Shaping a nanobody against a Bacillus transglycosylase

The target is a Bacillus transglycosylase, or possibly one domain of it: MATEHQTCVCDHCGTKFHIKGCSKVRKYDNGGRRHYIKCPRCQTEYRSYYTNEKIRRMQQKVKKLTVLRLKAQAQKGIDVYKQKYTQARKELETAMLQLREEMETPRP

The starting binder is a nanobody of 116 residues: QLQLVESGGGLVQAGGSLRLSCTASGSIYTMGWFRQGPGKEREFVAVILVNGHFTYYVDSVKGRFTISRDNAKNTLYLQMNSLKSEDTAVYYCAADAPGYDDPSYWGKGTRVTVSS

Computed backbone of the complex, before any changes:
């Protein structure tokens, strides 16, 4: 559920724009997806990252833990989910880095 | 140490709108809004994650509240429309810094009163 939450300035042409409508996804046959931002004026592409089905499941886990830990902190005043949240973040970021390298490395 | 400064609270009639702001003094990873109504426990309102483009809202505010972020200004916003008396609360900003070992940081709160 993506919504318009952020603004950007294009480094190439200087146009200021909201990310909504400029966020793009390219799907690959292997189930991978490239997520990027495309300037609406000059079409320059920015901030590529890749997901696959495993990574998308990891993203859901981090999302769930984000909500759980913030609710627990609000109600109890302590961060009981800190370790689980931190572990899930590290695993996701490692997997995303590995996928990026695989997707951007030329095949022999 | 990350500091959070909230603003934009006030008195508003039911059906009205307010926009809350929270400016962070340093780098942030996740930001969110919480509120505590009179005689109630503090509750989650909305959260935004930078890296995943993820937002999430408590059901009672969906369609009425919009969380957004201006990365250039390091500022979190909460646009509150169609306000109801049950939205009366002290609203708190919370944020995580990018470091895995950093604690969560909280603002001191800004009061919103919705009159009927």

Residues are numbered sequentially along each chain, not by an antibody scheme. The site is largely helical. Target Val67 and Leu70 form a nonpolar patch, bordered by Lys63, Thr66 and Lys71, while target Arg69 and Arg89 offer positive charge. The target's N-terminal segment also lies within reach. All structures and binding effects here are predicted by computation, and none has been measured.

The first design combines H53D, A97S and S104I. Initially, binder His53 rests on target Tyr49, Ala97 grazes target Arg89, and Ser104 hydrogen-bonds to target Arg69 and Gln73. The set is predicted to boost binding and is kept. Asp53 has no lasting contact and Ser97 changes little, while Ile104 lies against the same two target side chains. Covering their carbon stems may help, though no mutation is tested alone.

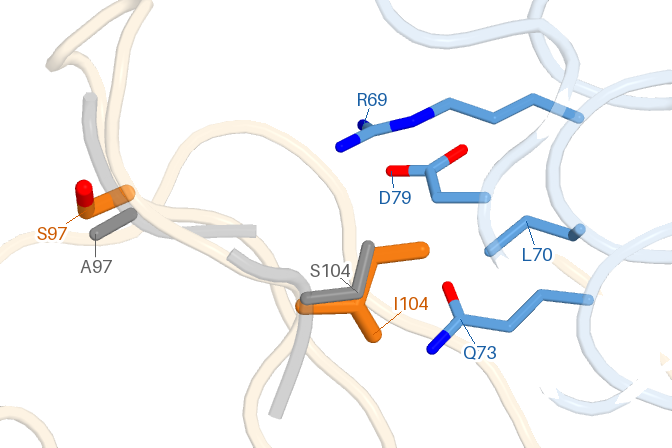
S104I and A97S are shown with target Arg69, Leu70 and Gln73, with old side chains gray, new ones orange and target residues blue. In every panel, a dashed line is a polar contact in that particular model; a bond that most other predictions lack is treated as absent in the text.

Next come V50I, F54Y and Y100D. Binder Val50 brushes target Gln6, and Phe54 sits on target Lys63 and Val67. Binder Tyr100 spans target Thr86, Arg89, Lys90 and Glu93, hydrogen-bonding to the last. This combination is predicted to diminish binding and is dropped. Ile50 loses its contact, Tyr54 leaves target Val67, and Asp100 hardly reaches the helix. Lost packing is the likely cost.

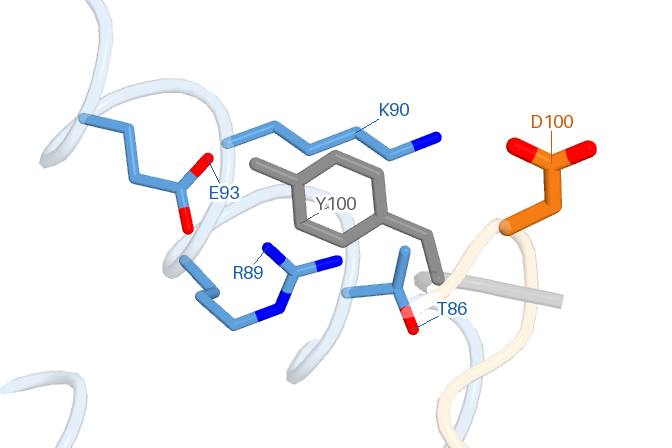
Y100D is shown with target Thr86, Arg89, Lys90 and Glu93.

The third design takes only V50I and F54Y, at the positions facing target Gln6, Lys63 and Val67. Even with binder Tyr100 intact, the pair is predicted to diminish binding and is set aside. The contacts with target Gln6 and Val67 vanish again, suggesting that Y100D is not the only possible culprit in the previous design.

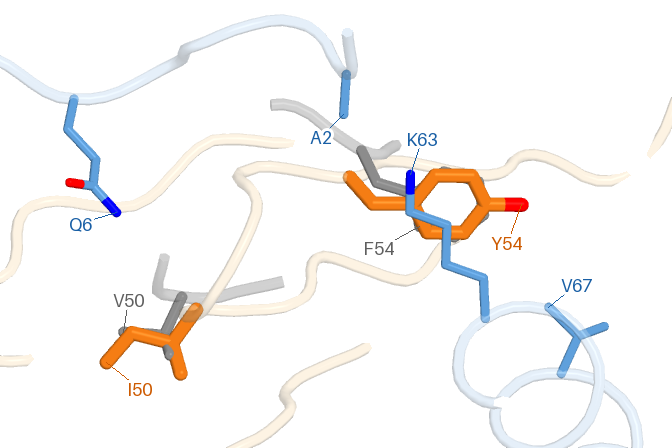
F54Y and V50I appear with target Gln6, Lys63 and Val67.

L49I changes the branching of a binder side chain that rests on target Thr66. It is predicted to boost binding and joins the best design so far. Ile49 reaches target Lys63 as well as Thr66. Elsewhere, binder Ile48 meets target Gln6, and binder Asn71 hydrogen-bonds to the backbone of target Thr7. Since leucine and isoleucine are similarly nonpolar, shape probably explains the gain.

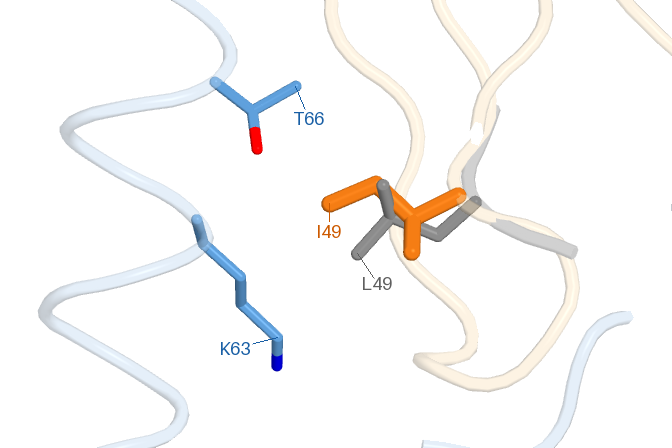
L49I is shown beside target Lys63 and Thr66.

Y29F removes the hydroxyl from a binder ring lying against target Arg89. Predicted binding is essentially unchanged, so Tyr29 stays. Phe29 keeps that contact and adds target Tyr85, which suggests that the hydroxyl is dispensable and that an extra contact need not bring a gain.

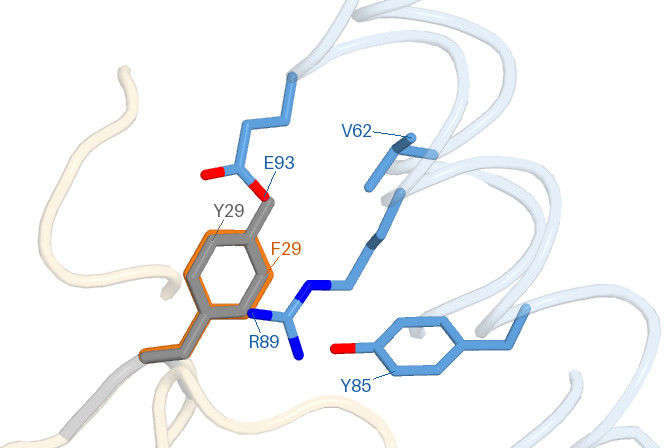
Y29F appears with target Val62, Tyr85 and Arg89.

The sixth design brings I49D, D96E, S97K and D102G. Binder Ile49 contacts target Lys63 and Thr66, while Asp96 forms salt bridges with target Arg69 and Arg89 and a hydrogen bond with target Tyr85. Binder Ser97 now has a backbone hydrogen bond with target Arg89, and Asp102 skims target Lys82. Together the mutations are predicted to diminish binding, and none is kept. Glu96 preserves the salt bridges and Gly102 gains a backbone hydrogen bond, but Asp49 and Lys97 disengage. Losing nonpolar packing and placing lysine near an arginine are plausible causes.

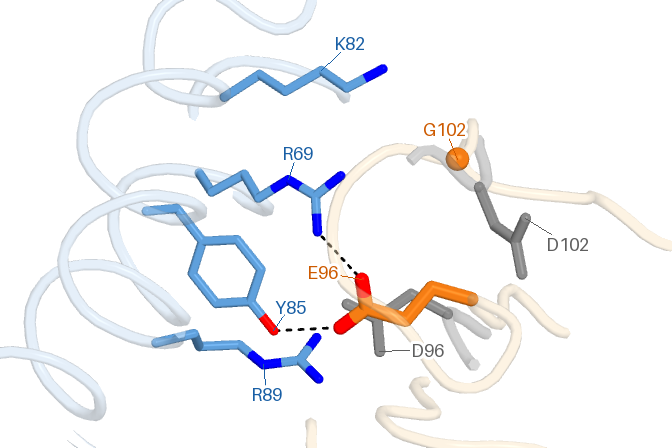
D96E and D102G are shown with target Arg69, Lys82, Tyr85 and Arg89.

I104K puts a charge where binder Ile104 lies against target Arg69 and Gln73. Binding is predicted to stay about level, and isoleucine remains. Lys104 sits near the like charge of target Arg69, and some contacts elsewhere disappear. The contacts do not explain why this is tolerated.

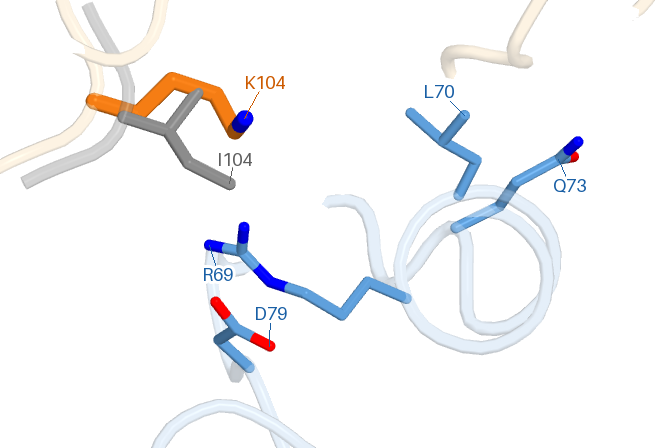
I104K appears with target Arg69, Gln73 and Asp79.

F54Y is now made alone, adding a hydroxyl to the binder ring on target Lys63 and Val67. This is predicted to diminish binding, so Phe54 stays. Tyr54 again keeps only target Lys63. The hydroxyl probably prevents the ring from settling against the nonpolar valine.

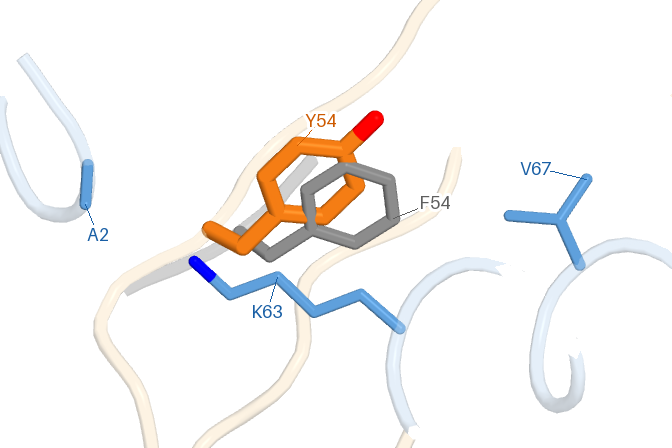
F54Y is shown beside target Lys63 and Val67.

The ninth design combines I49T, V50S and F54K. Binder Ile49 and Phe54 together cover target Lys63, Thr66 and Val67, and Val50 has a backbone hydrogen bond with target Gln6. The trio is predicted to diminish binding sharply and is discarded. No reliable bound arrangement emerges, so new contacts cannot be assigned. Making all three side chains polar presumably removes too much nonpolar surface.

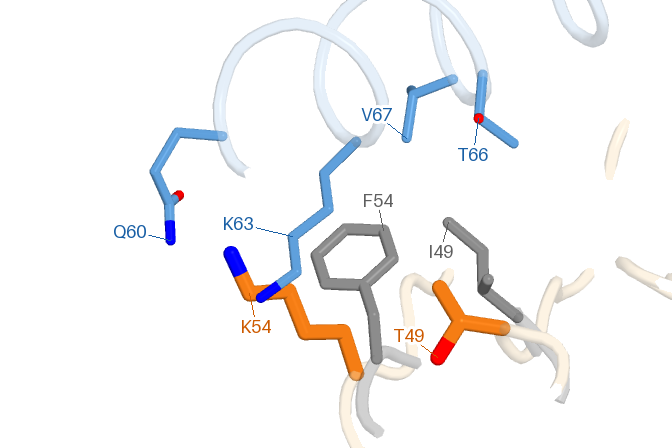
F54K and I49T, laid onto the earlier design's pose, appear with target Lys63, Thr66 and Val67.

D53S, F54Q and Y100Q follow. Binder Asp53 now touches target Met1 and Thr3, Phe54 covers target Lys63 and Val67, and Tyr100 lies along the target helix from Thr86 to Glu93. These mutations are predicted to diminish binding greatly and are rejected. The binder's placement is again uncertain, although removing two aromatic contacts at once is a reasonable explanation.

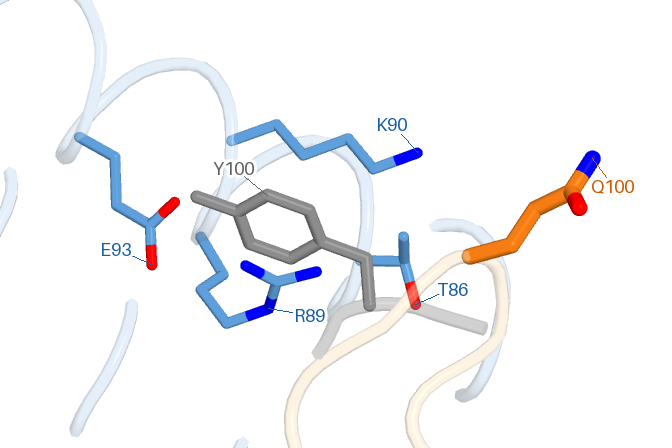
Y100Q is shown with target Thr86, Arg89, Lys90 and Glu93.

G52L and T55N alter binder Gly52, which just reaches target Lys63, and Thr55, which has no stable partner. The pair is predicted to boost binding and is carried forward. Leu52 nestles against target Gln59, Val62 and Lys63, whereas Asn55 only brushes target Ala2 and His5. Leucine may fill unused space beside the helix, but its effect is not isolated.

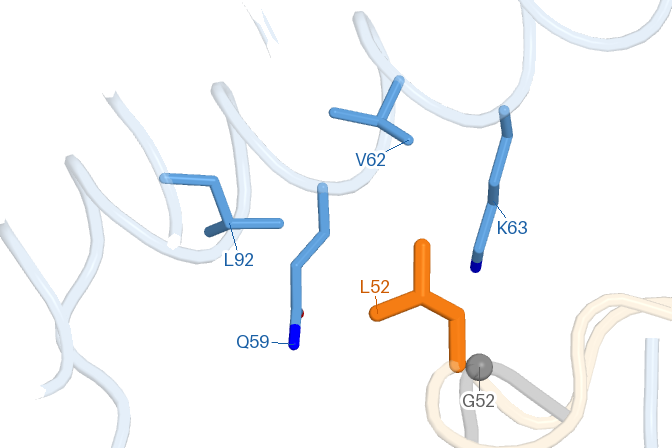
G52L appears with target Gln59, Val62 and Lys63.

The twelfth design pairs I48N with Y56W. Binder Ile48 lightly touches target Gln6, while Tyr56 rests on target Val67 and Lys71 and hydrogen-bonds to the lysine. Little change in binding is predicted, and neither is kept. Asn48 remains marginal, and Trp56 keeps the packing without the hydrogen bond. An aromatic face may be what matters here.

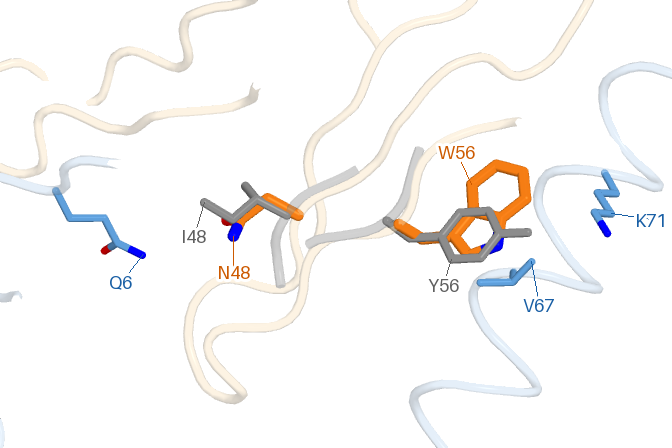
Y56W and I48N are shown with target Gln6, Val67 and Lys71.

Next are Y29F, N51F, N55T and D101A. Binder Tyr29 lies on target Arg89, Asn51 grazes target Arg47 and Tyr49, Asn55 grazes target Ala2 and His5, and Asp101 has a backbone hydrogen bond with target Lys82. Predicted to boost binding, the set becomes the best design so far. Phe51 engages target Tyr49 and Met96, Phe29 adds target Val62, and the restored Thr55 meets target His5. Ala101 makes only faint contact, and binder Tyr100 loses its hydrogen bond to target Glu93. The new nonpolar packing probably outweighs the losses, though credit belongs to the group.

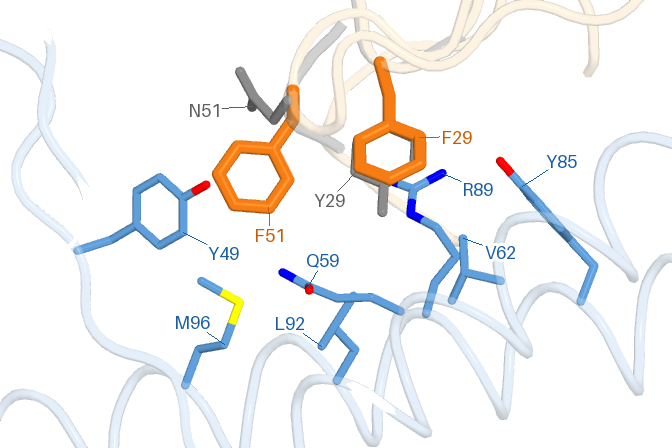
Y29F and N51F appear with target Tyr49, Val62, Arg89 and Met96.

P98Y and Y100Q shift a tyrosine within one binder loop. Pro98 has a backbone hydrogen bond with target Arg89, and Tyr100 covers target Thr86, Arg89, Lys90 and Glu93. Predicted binding holds roughly steady, and the pair is not adopted. Gln100 scarcely touches the target, but Tyr98 rests on target Glu93, and binder Gly99 and Ala101 gain backbone hydrogen bonds. These contacts may compensate for the lost ring.

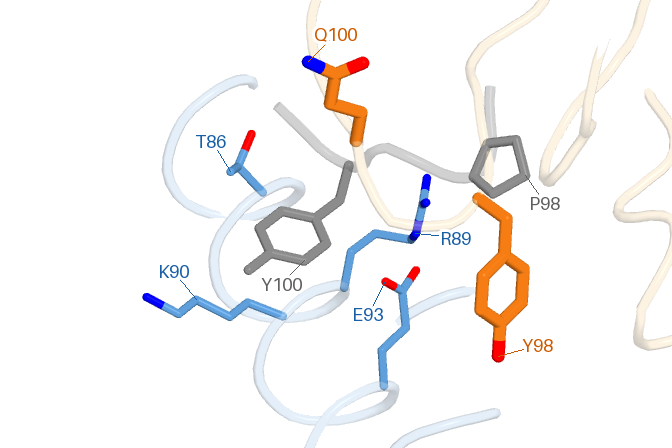
Y100Q and P98Y are shown with target Thr86, Arg89, Lys90 and Glu93.

I49W and Y100E change binder Ile49, on target Lys63 and Thr66, and Tyr100, on the target helix around Arg89. They are predicted to diminish binding severely and are dropped. Trp49 trades target Thr66 for Val62, and Glu100 only skims target Arg89. The bulky tryptophan may shift the interface just as the tyrosine's packing is lost.

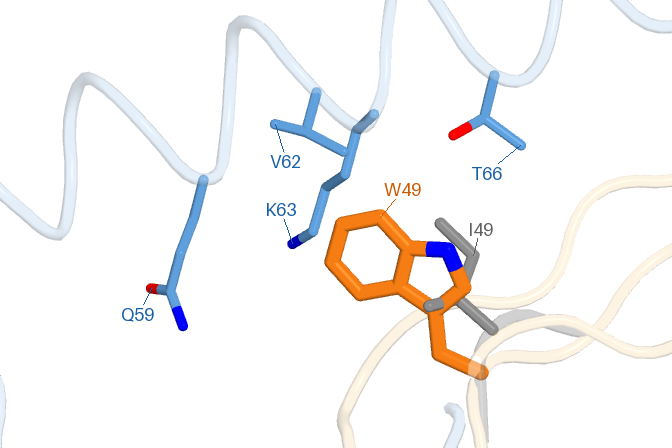
I49W appears with target Val62, Lys63 and Thr66.

The sixteenth design carries I49H, V50L, Y56M and S97E. Binder Ile49 contacts target Lys63 and Thr66, and Tyr56 contacts target Val67 and Lys71. Binder Val50 and Ser97 have backbone hydrogen bonds with target Gln6 and Arg89, respectively. The set is predicted to diminish binding greatly and is discarded. His49 keeps only target Thr66, Met56 keeps only target Val67, and both backbone bonds disappear. The losses probably add up.

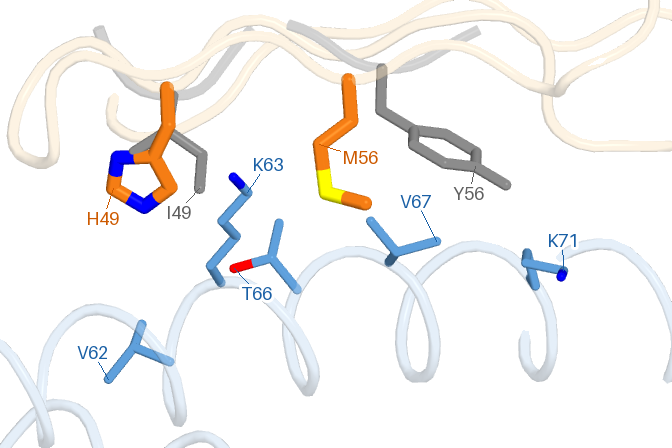
I49H and Y56M are shown with target Lys63, Thr66, Val67 and Lys71.

F51Y, D53E, F54Y and Y56W each preserve a residue's general character. Binder Phe51 rests on target Tyr49 and Met96, Asp53 hydrogen-bonds to target Gln6, and Phe54 and Tyr56 share target Val67. The combination is predicted to diminish binding and is not kept. Tyr51 disengages, Glu53 moves to target Thr3, Tyr54 leaves target Val67, and Trp56 packs without a hydrogen bond. F54Y could suffice to explain this, though position 51 may also disfavor a hydroxyl.

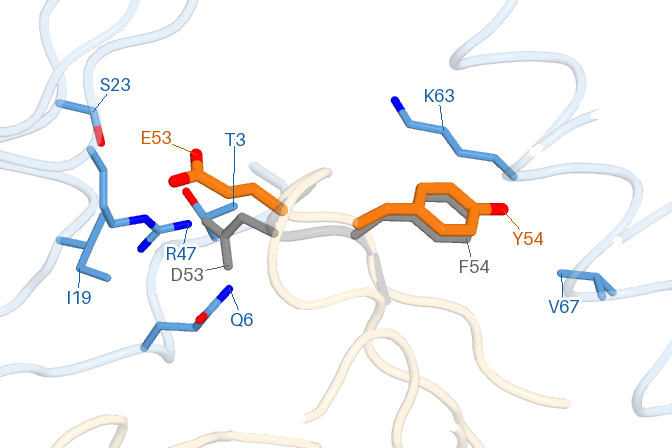
D53E and F54Y appear with target Thr3, Gln6, Lys63 and Val67.

Another design combines F51R, F54L, D96T and S97D. Binder Phe51 covers target Tyr49 and Met96, and Phe54 covers target Lys63 and Val67. Binder Asp96 pairs with target Arg69, Arg89 and Tyr85, and Ser97 bonds with target Arg89. These mutations are predicted to diminish binding steeply and are rejected. Arg51 finds no stable partner, Leu54 misses target Val67, and Thr96 and Asp97 merely graze the arginines. Losing both aromatic packing and salt bridges is the likely reason.

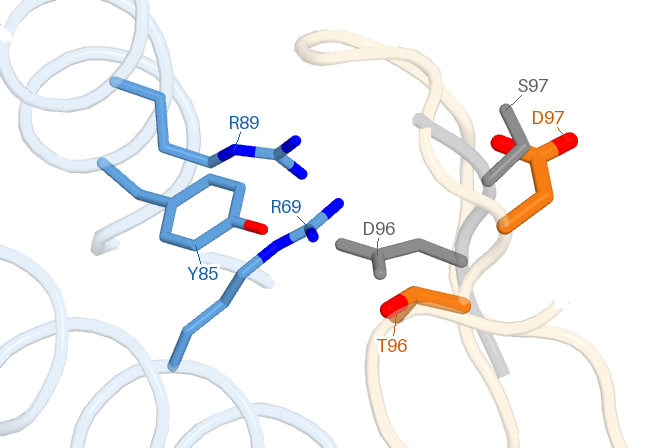
D96T and S97D are shown with target Arg69, Tyr85 and Arg89.

The best design overall is the thirteenth, which differs from the start by Y29F, L49I, N51F, G52L, H53D, A97S, D101A and S104I. It is predicted to bind far better than the starting nanobody, and its interface is modelled with confidence.

Its sequence is: QLQLVESGGGLVQAGGSLRLSCTASGSIFTMGWFRQGPGKEREFVAVIIVFLDFTYYVDSVKGRFTISRDNAKNTLYLQMNSLKSEDTAVYYCAADSPGYADPIYWGKGTRVTVSS

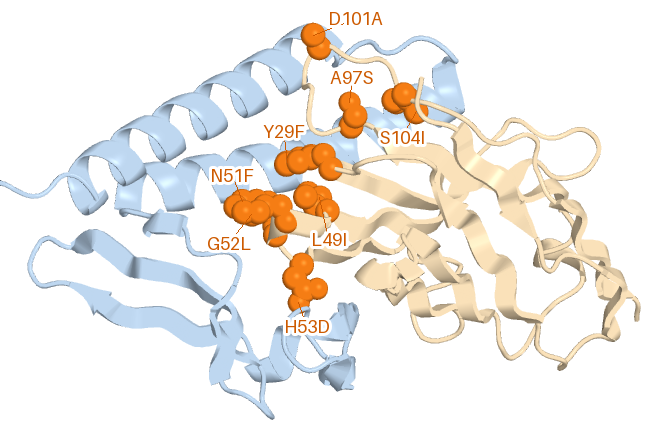
The whole complex shows the target in pale blue and the binder in pale orange, with side chains that differ from the start as orange spheres.

The predictions favor a well-fitted nonpolar surface against the target helix from Gln59 to Lys71. On the binder, that means isoleucine at 49, leucine at 52, phenylalanine at 54 and an aromatic residue at 56, with Phe34, Phe44 and Val47 covering target Leu70. Binder Phe51 extends this surface to target Tyr49 and Met96. The evidence is firmest at binder positions 49 and 54, where single mutations change predicted binding.

Around this core, the favored design keeps an acid at binder position 96 for target Arg69 and Arg89, a tyrosine at 100 along the helix bearing target Arg89, and backbone hydrogen bonds with the target's N-terminal segment. Binder positions 29 and 104 appear more tolerant. The predictions argue against tyrosine at 54 and, from combined mutations only, against polar or oversized residues at 49, polar residues at 51 or 54, losing the acid at 96, and removing the ring at 100 without replacing its contacts.